# Substitutions in a nanobody directed at a bacterial YkoF domain protein

The target is a bacterial thiamin/hydroxymethyl pyrimidine-binding YkoF putative domain-containing protein.

Target sequence: MLITAQFSIYPLKVENYGDYVYDTVRIVKSFGLDVTVGPTSSVTYGDSELIFKAFNEVMRQFEGKVHFVFVITLSNACPKP

Starting nanobody (VHH), numbered sequentially along the chain: DVQLQASGGGSVQAGGSLRLSCVASQNISDFDSVGWYRQVPGSQRERVALIVFGITLFAGSVEGRFTISRDNAKNSIYLQMNNLKPEDSAVYYCRASSDDEYWGQGTQVTVSS

Co-folded model of the target and the binder:
């Protein structure tokens, strides 16, 4: 189903915080999803199965490298961009 | 500056096969995502097949009929299209992305019944 996902990642106990934020956006874009980067979070829109695969890849790439909080808000009520 | 050149399109009867090629101007192992999209006039460009972080993704309408591969030595990405249907007719574009997104010029595929 088509959804909007707002997401932000919060790496814990690292000096290179910005590298993980940058990588999160790059990984999502690599799945062919457009990402609008905002001051406190990012937004993507598309098929839910594809978006969850992208988010799972983000978590998989950070597993064993950094502890994080990944905040995700999903809606099917937003208009198409 | 990355350039992608797509080729291998043409006309074929339904049930036939075509192989598309895309040659990149730099090492394709440098990209996070490589693959193919297609577009019919009046519609949005749609994903056909991608290789992204070692994960192969296909559109549901082509799964089981198309395969995607890469040859790093030739800087090439291939789309093997089998059991072609008239609804597969489109302009096919190769795509590569890392920090930036790059597109080829496109190659026409026409499938007649």
């Amino acid at each position: 189903m088509l959804i909007t996902a707002q997401f932000s990642i919060y790496p814990l106990k690292v000096e290179n915080y910005g590298d993980y934020v940058y990588d999160t956006v790059r990984i999502v874009k690599s799945f062919g999803l457009d990402v609008t980067v905002g001051p406190t979070s990012s937004v993507t829109y598309g098929d839910s199965e594809l978006i969850f695969k992208a988010f799972n890849e983000v978590m998989r790439q950070f597993e064993g490298k950094v502890h994080f909080v990944f905040v995700i808000t999903l809606s099917n009520a937003c208009p198409k961009p | 500056d990355v350039q992608l050149q797509a080729s291998g399109g043409g006309s074929v009867q339904a049930g036939g096969s075509l192989r598309l090629s895309c040659v990149a101007s730099q090492n394709i192992s440098d990209f996070d995502s490589v693959g193919w999209y297609r577009q019919v006039p009046g519609s949005q460009r749609e994903r056909v097949a991608l290789i992204v972080f070692g994960i192969t993704l296909f559109a549901g309408s082509v799964e089981g009929r198309f395969t995607i591969s890469r040859d790093n030595a030739k800087n090439s990405i291939y789309l093997q299209m089998n059991n072609l249907k008239p609804e597969d007719s489109a302009v096919y574009y190769c795509r590569a992305s890392s920090d930036d997104e790059y597109w080829g010029q496109g190659t026409q595929v026409t499938v007649s019944s």

All structures and effects on binding described here are computed predictions, not measurements.

## F53E

Against the starting design, the F53E variant loses heavily on predicted affinity. The binder's Phe53, in CDR2, lies against target residues Ile27, Ser30, Phe31, Glu57 and Gln61. Glutamate removes the ring and would bring a negative charge near Glu57, both plausible penalties. The variant cannot be placed reliably on the target, so its own contacts are unknown.

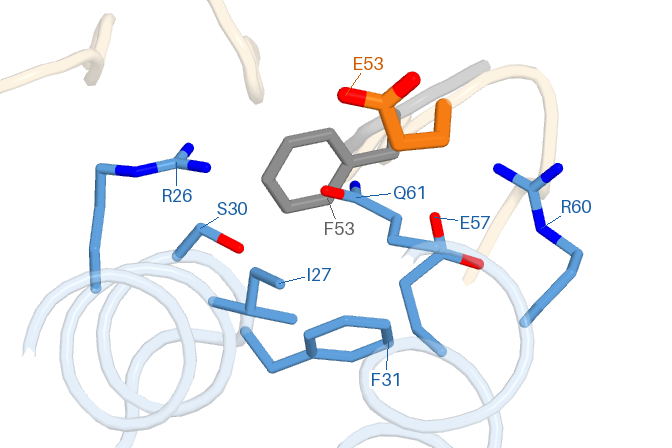
F53E, with the old side chain in gray, the new one in orange and target residues, including Ile27, Phe31 and Glu57, in blue. Throughout, dashed lines are the polar contacts of just the one model drawn; a bond that most other predictions lack is treated as absent in the text.

## D99Y

With D99Y, the binder is expected to bind much more tightly. Asp99, in CDR3, offers a hydrogen bond to the target's Tyr22. Tyrosine instead lies along the target helix at Tyr22, Val25 and Arg26, while its backbone hydrogen-bonds to Lys29. Elsewhere, the binder's Asp32 gains a hydrogen bond to target Ser30, and the binder's Leu50 meets target Phe31. Broader coverage of the helix probably accounts for the gain. This design becomes the parent, the basis for further substitutions.

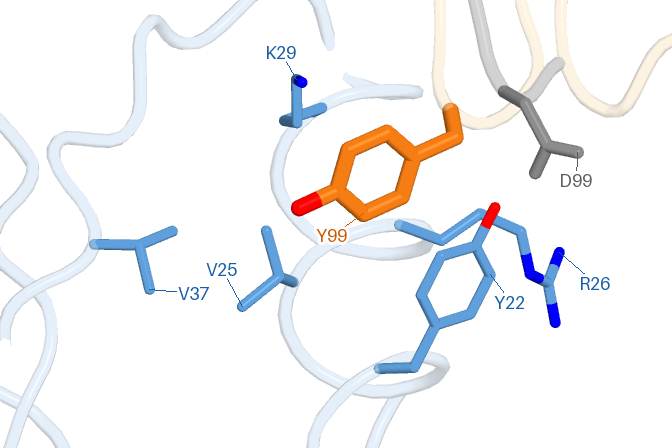
D99Y beside target Tyr22, Val25, Arg26 and Lys29.

## D32W

Put simply, D32W is predicted to make the binder hold the target far less tightly. Asp32, in CDR1, forms a salt bridge with target Arg26 and a hydrogen bond with Ser30. Tryptophan rests against Arg26 and Ile27 but keeps neither polar interaction. Its bulk may also disturb the wider interface: binder Phe53 parts from target Ser30, binder Tyr99 from target Val25, and binder Arg95 from the target's Lys29 backbone.

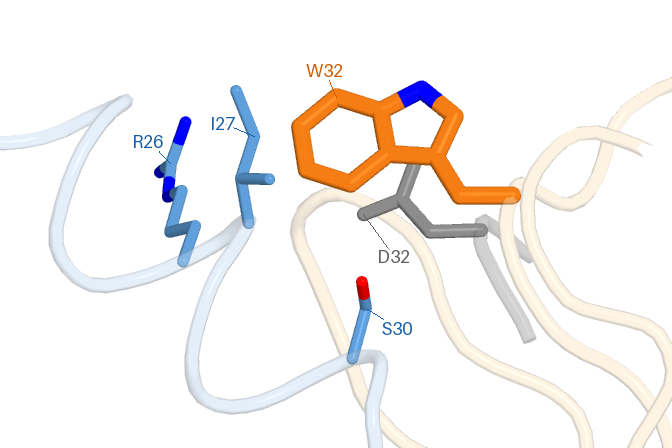
D32W with target Arg26, Ile27 and Ser30.

## I55M and S97I

Relative to the parent, I55M and S97I together strengthen the modelled interaction. Ile55, in CDR2, only grazes target Phe31 and Glu57, whereas methionine settles against Phe31. In CDR3, Ser97 makes marginal contact with target Lys29 and Ser30, whereas isoleucine packs against Ser30.

The binder's Tyr99 also gains packing with target Lys29, although hydrogen bonds from binder Asp32 and Arg95 are lost. Closer nonpolar contact may outweigh those losses, but this comparison cannot divide the credit between the substitutions. Both are carried forward.

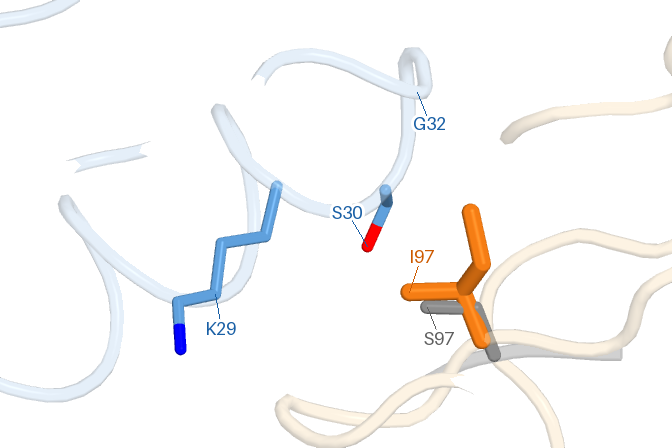
S97I near target Lys29, Ser30 and Gly32.

## E101S

E101S is a predicted gain for binding. Glu101, in CDR3, sits close to the target's Asp34, placing like charges together. Serine makes no persistent contact with the target, so the benefit probably comes from relieving that repulsion. The parent now carries I55M, S97I, D99Y and E101S.

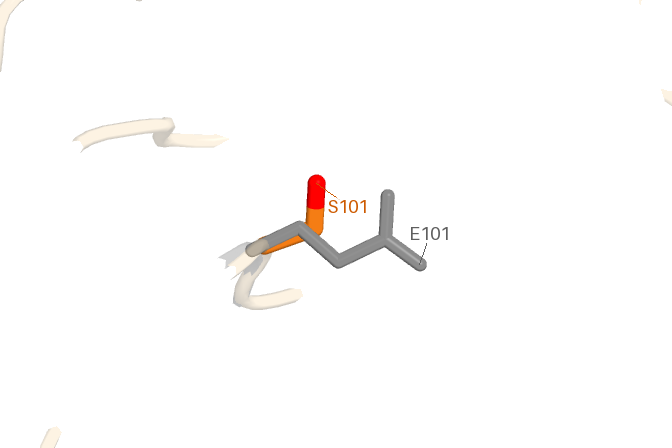
E101S, with no target residue near enough to be drawn.

## L50Y

If L50Y is made, the binder is expected to bind worse than the parent. The binder's Leu50, in CDR2, touches target Phe31. Tyrosine keeps that contact and adds a hydrogen bond to the Phe31 backbone. Binder Arg47 also reaches the target's Gly32 and Leu50, and binder Phe53 reaches target Gln61. These added contacts do not explain the loss.

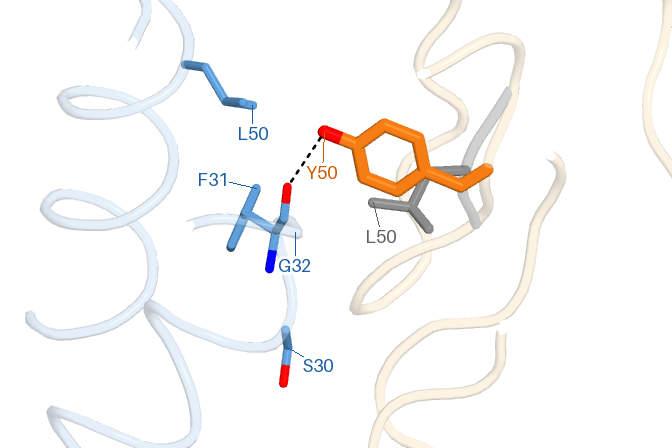
L50Y facing Ser30, Phe31, Gly32 and Leu50 of the target.

## L50H

Against the parent, the L50H variant loses on computed affinity. Histidine still lies against target Phe31, and binder Phe53 picks up target Gln61, so the contacts again show no clear defect. As both tyrosine and histidine fall short, a nonpolar aliphatic side chain may suit this site better than a ring bearing polar atoms. The binder keeps Leu50.

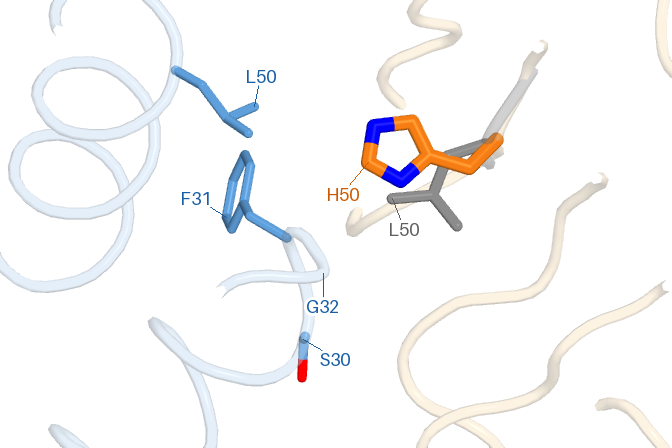
L50H with the target's Ser30, Phe31, Gly32 and Leu50.

## F53L and L57G

With F53L and L57G, both in CDR2, the binder is expected to bind far less tightly. Phe53 in the parent spans target Ile27, Ser30, Phe31 and Glu57, of which leucine retains only Glu57. Glycine gives up the contacts that Leu57 makes with target Phe31 and Lys53, and binder Met55 also leaves Phe31. A new hydrogen bond from binder Arg95 to the target's Gly32 backbone does not compensate. Uncovering Phe31 is a likely cause, though the share of each substitution is unresolved.

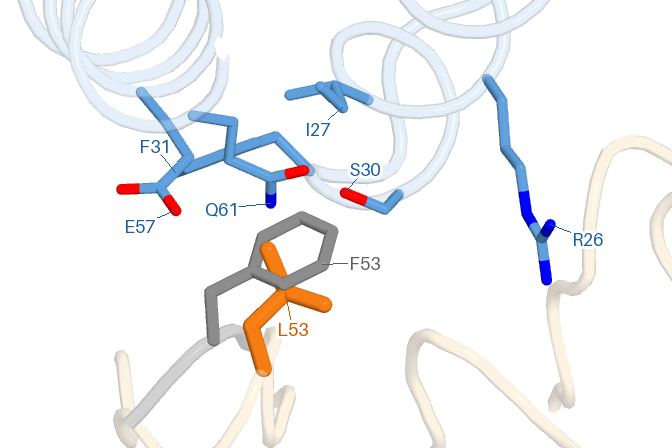
F53L among target Ile27, Ser30, Phe31 and Glu57.

## I97W

In short, I97W loosens the binder's predicted hold on the target. Ile97 rests on target Ser30, while tryptophan covers Ser30 and Gly32 and hydrogen-bonds to the backbone of Lys29 and Ser30. The surrounding contacts rearrange: some form, but binder Leu50 loses target Phe31 and binder Asp32 loses its packing against target Arg26. The large ring may fit only at the expense of these neighbors.

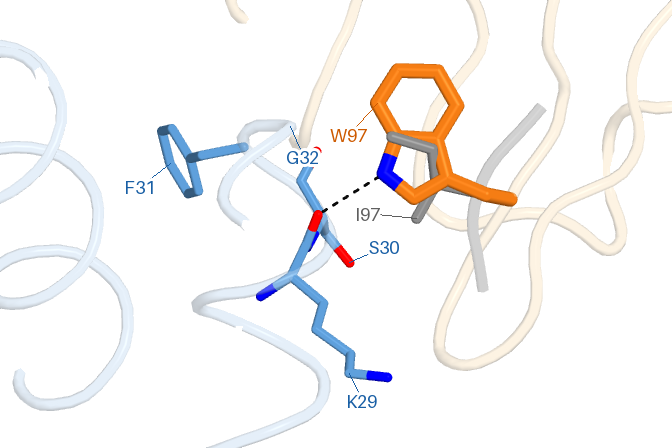
I97W beside target Lys29, Ser30, Phe31 and Gly32.

## I97T

Relative to the parent, I97T weakens the modelled interaction. Threonine is branched like isoleucine but smaller and more polar, and it only skims target Lys29 and Ser30, much as the original serine does. No other contact changes, which suggests that the nonpolar packing of Ile97 against target Ser30 is useful in itself.

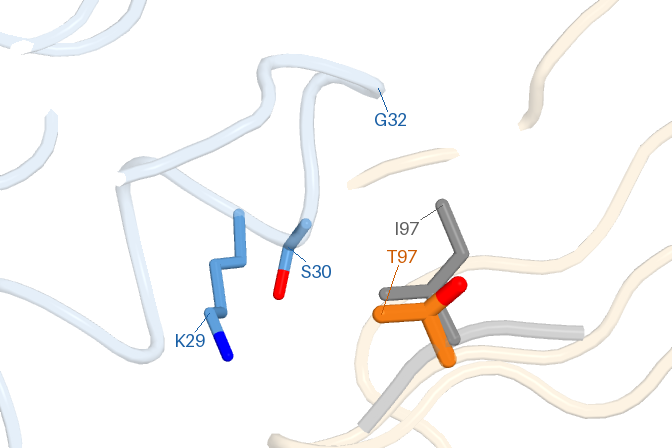
I97T near target Lys29, Ser30 and Gly32.

## F53L and I97T

Combining F53L with I97T is a large predicted loss for binding. Leu53 again touches only target Glu57, and Thr97 hardly reaches target Lys29 and Ser30. Since I97T alone costs less, the additional loss points to F53L. Hydrophobic character thus seems insufficient at binder position 53 when the side chain fails to reach the target helix around Phe31.

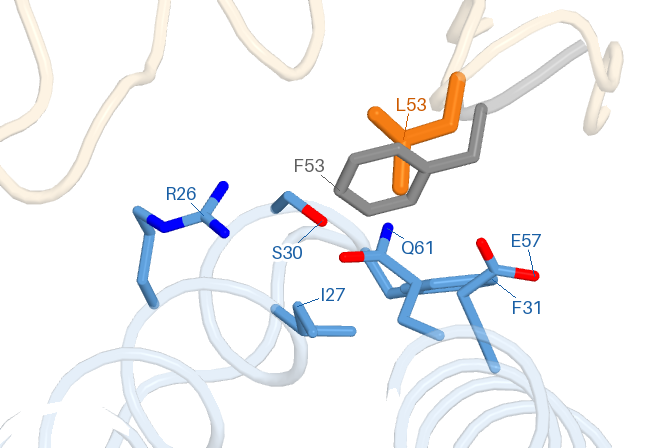
F53L with target Ile27, Ser30, Phe31 and Glu57.

## Y99R

If Y99R is made, the binder is predicted to bind worse. Arginine hydrogen-bonds to target Tyr22 and lies against it, but lacks the packing that Tyr99 makes with target Val25, Arg26 and Lys29. As with the original aspartate, a hydrogen bond to Tyr22 appears to be worth less than a ring spread across successive helical turns.

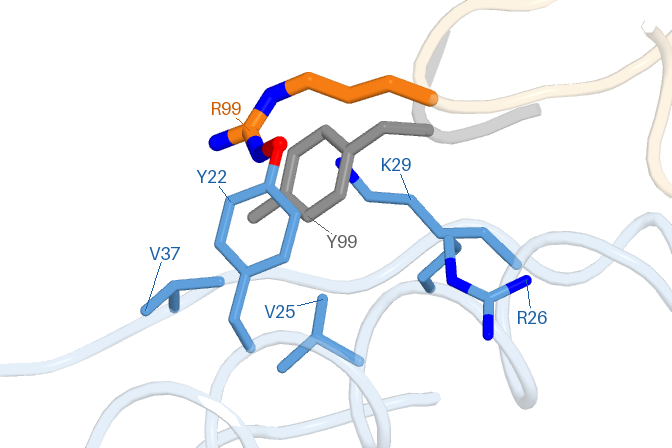
Y99R alongside target Tyr22, Val25, Arg26 and Lys29.

## F53D

The F53D variant trails the parent in predicted affinity. Aspartate forfeits the ring's contacts with target Ile27, Ser30 and Phe31 and puts a negative charge near Glu57. It does form a salt bridge with target Arg60, and binder Arg95 hydrogen-bonds to the target's Gly32 backbone. These gains may explain why the loss is milder than for F53E, although the two designs have different parents.

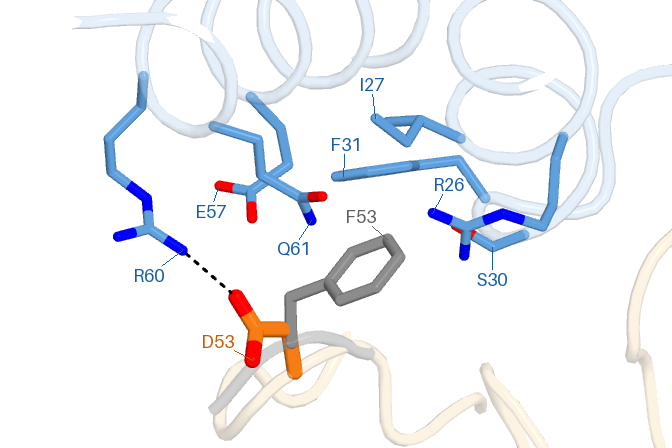
F53D among target residues including Phe31, Glu57 and Arg60.

## S98W

With S98W, the binder is expected to bind about as tightly as the parent. Ser98, in CDR3, has no stable contact with the target. Tryptophan reaches target Arg26, while binder Asp32 shifts its packing from Arg26 to target Ser30. One contact may simply be traded for another, and the parent keeps Ser98.

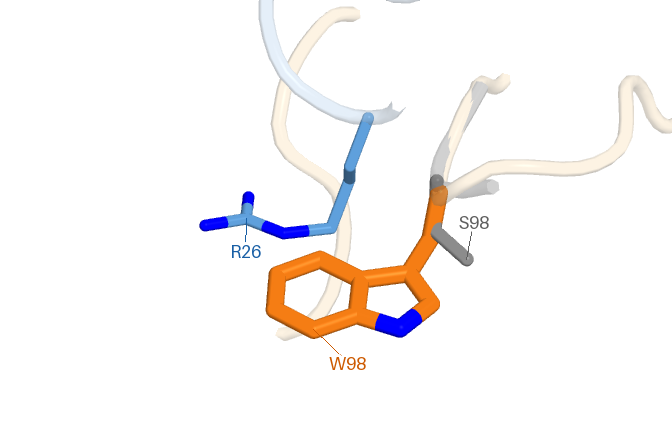
S98W next to target Arg26.

## I97Y and Y99D

Together, I97Y and Y99D make the binder's predicted hold much weaker. Tyr97 lies against target Lys29 and Ser30, where isoleucine meets only Ser30. Asp99 reverts to a hydrogen bond with target Tyr22 and abandons the tyrosine's broad packing. Binder Phe53 and Met55 gain contacts, but framework residue Gln44 loses its hydrogen bond to target Lys80. The result agrees with the earlier benefit of D99Y, although Tyr97 may also contribute to the loss.

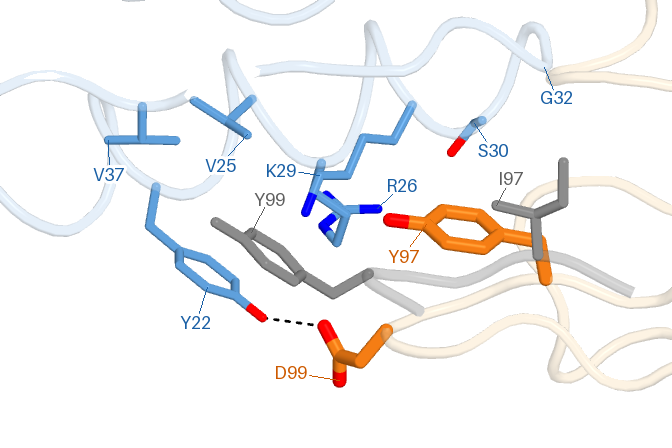
I97Y and Y99D with target Tyr22, Val25, Arg26, Lys29 and Ser30.

## F53H

Relative to the parent, F53H makes the modelled interaction neither clearly stronger nor weaker. Histidine preserves packing against target Phe31 and Glu57, loses it at Ile27 and Ser30, and adds hydrogen bonds to Ser30 and Gln61. Unlike leucine, aspartate and glutamate, it retains a flat aromatic ring, which is probably the feature this position needs. With no clear gain, Phe53 stays.

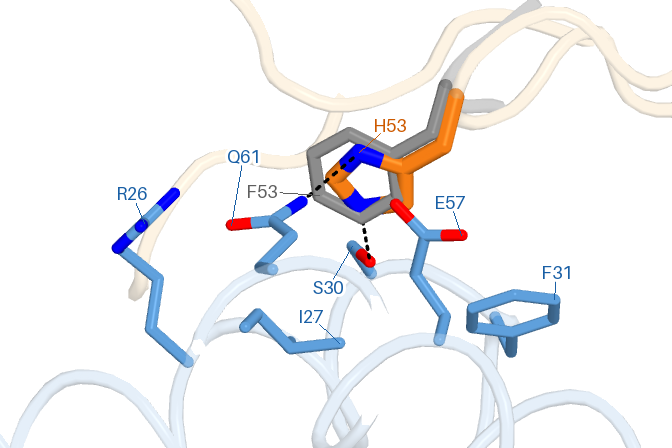
F53H among target Ser30, Phe31, Glu57 and Gln61.

## D32I

D32I is a computed loss for binding. Isoleucine touches target Arg26 and Ser30 but cannot reproduce the aspartate's salt bridge or hydrogen bond. Binder Phe53 also loses target Ser30, while binder Arg95 gains contact with target Gly32. Taken with D32W, this suggests that nonpolar packing is a poor replacement for the charge pair with Arg26.

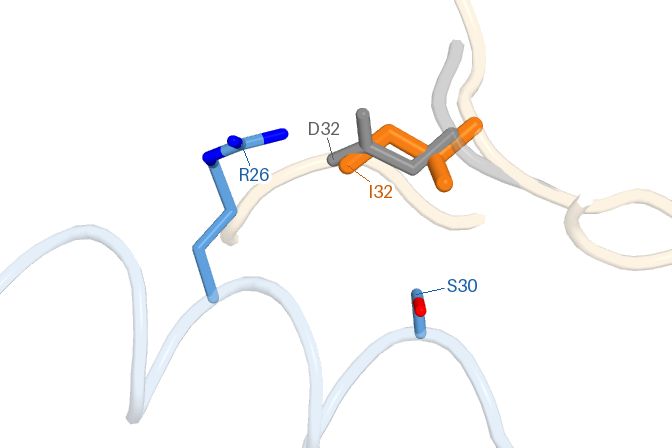
D32I beside target Arg26 and Ser30.

## I55M, S97I, D99Y and E101S combined

The best design carries these four substitutions. It is predicted to bind far better than the starting nanobody, and its interface is modelled with confidence.

Final sequence: DVQLQASGGGSVQAGGSLRLSCVASQNISDFDSVGWYRQVPGSQRERVALIVFGMTLFAGSVEGRFTISRDNAKNSIYLQMNNLKPEDSAVYYCRAISYDSYWGQGTQVTVSS

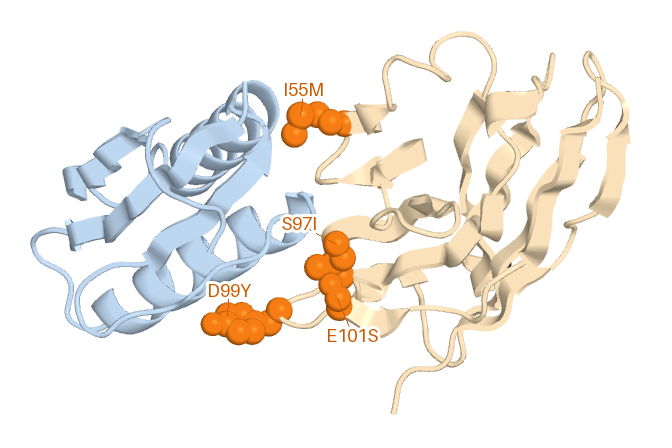
The final complex, with the target in pale blue, the binder in pale orange and side chains that differ from the start as orange spheres.

The predictions favor a binder that covers the target's helical surface from Tyr22 to Phe31, with aromatic rings at two binder positions. At 99, tyrosine spans target Tyr22, Val25, Arg26 and Lys29. At 53, phenylalanine or histidine reaches both target Phe31 and Glu57. The binder's nonpolar Leu50, Val52, Met55 and Leu57 gather around target Phe31, and a medium-sized nonpolar side chain, Ile97, suits target Ser30. Polar support comes from binder Asp32, paired with target Arg26, and from the hydrogen bonds of binder Ser33 and Gln44, neither of which is varied here.

The predictions disfavor acidic residues or leucine at binder position 53, aspartate or arginine at 99, and hydrophobic replacements for Asp32. They also weigh against tyrosine or histidine at 50, threonine or tryptophan at 97, and a negative charge at 101 near target Asp34. Extra bulk at 50, 97 or 98 adds contacts without improving predicted binding, so the fit of each side chain appears to matter more than how much it touches.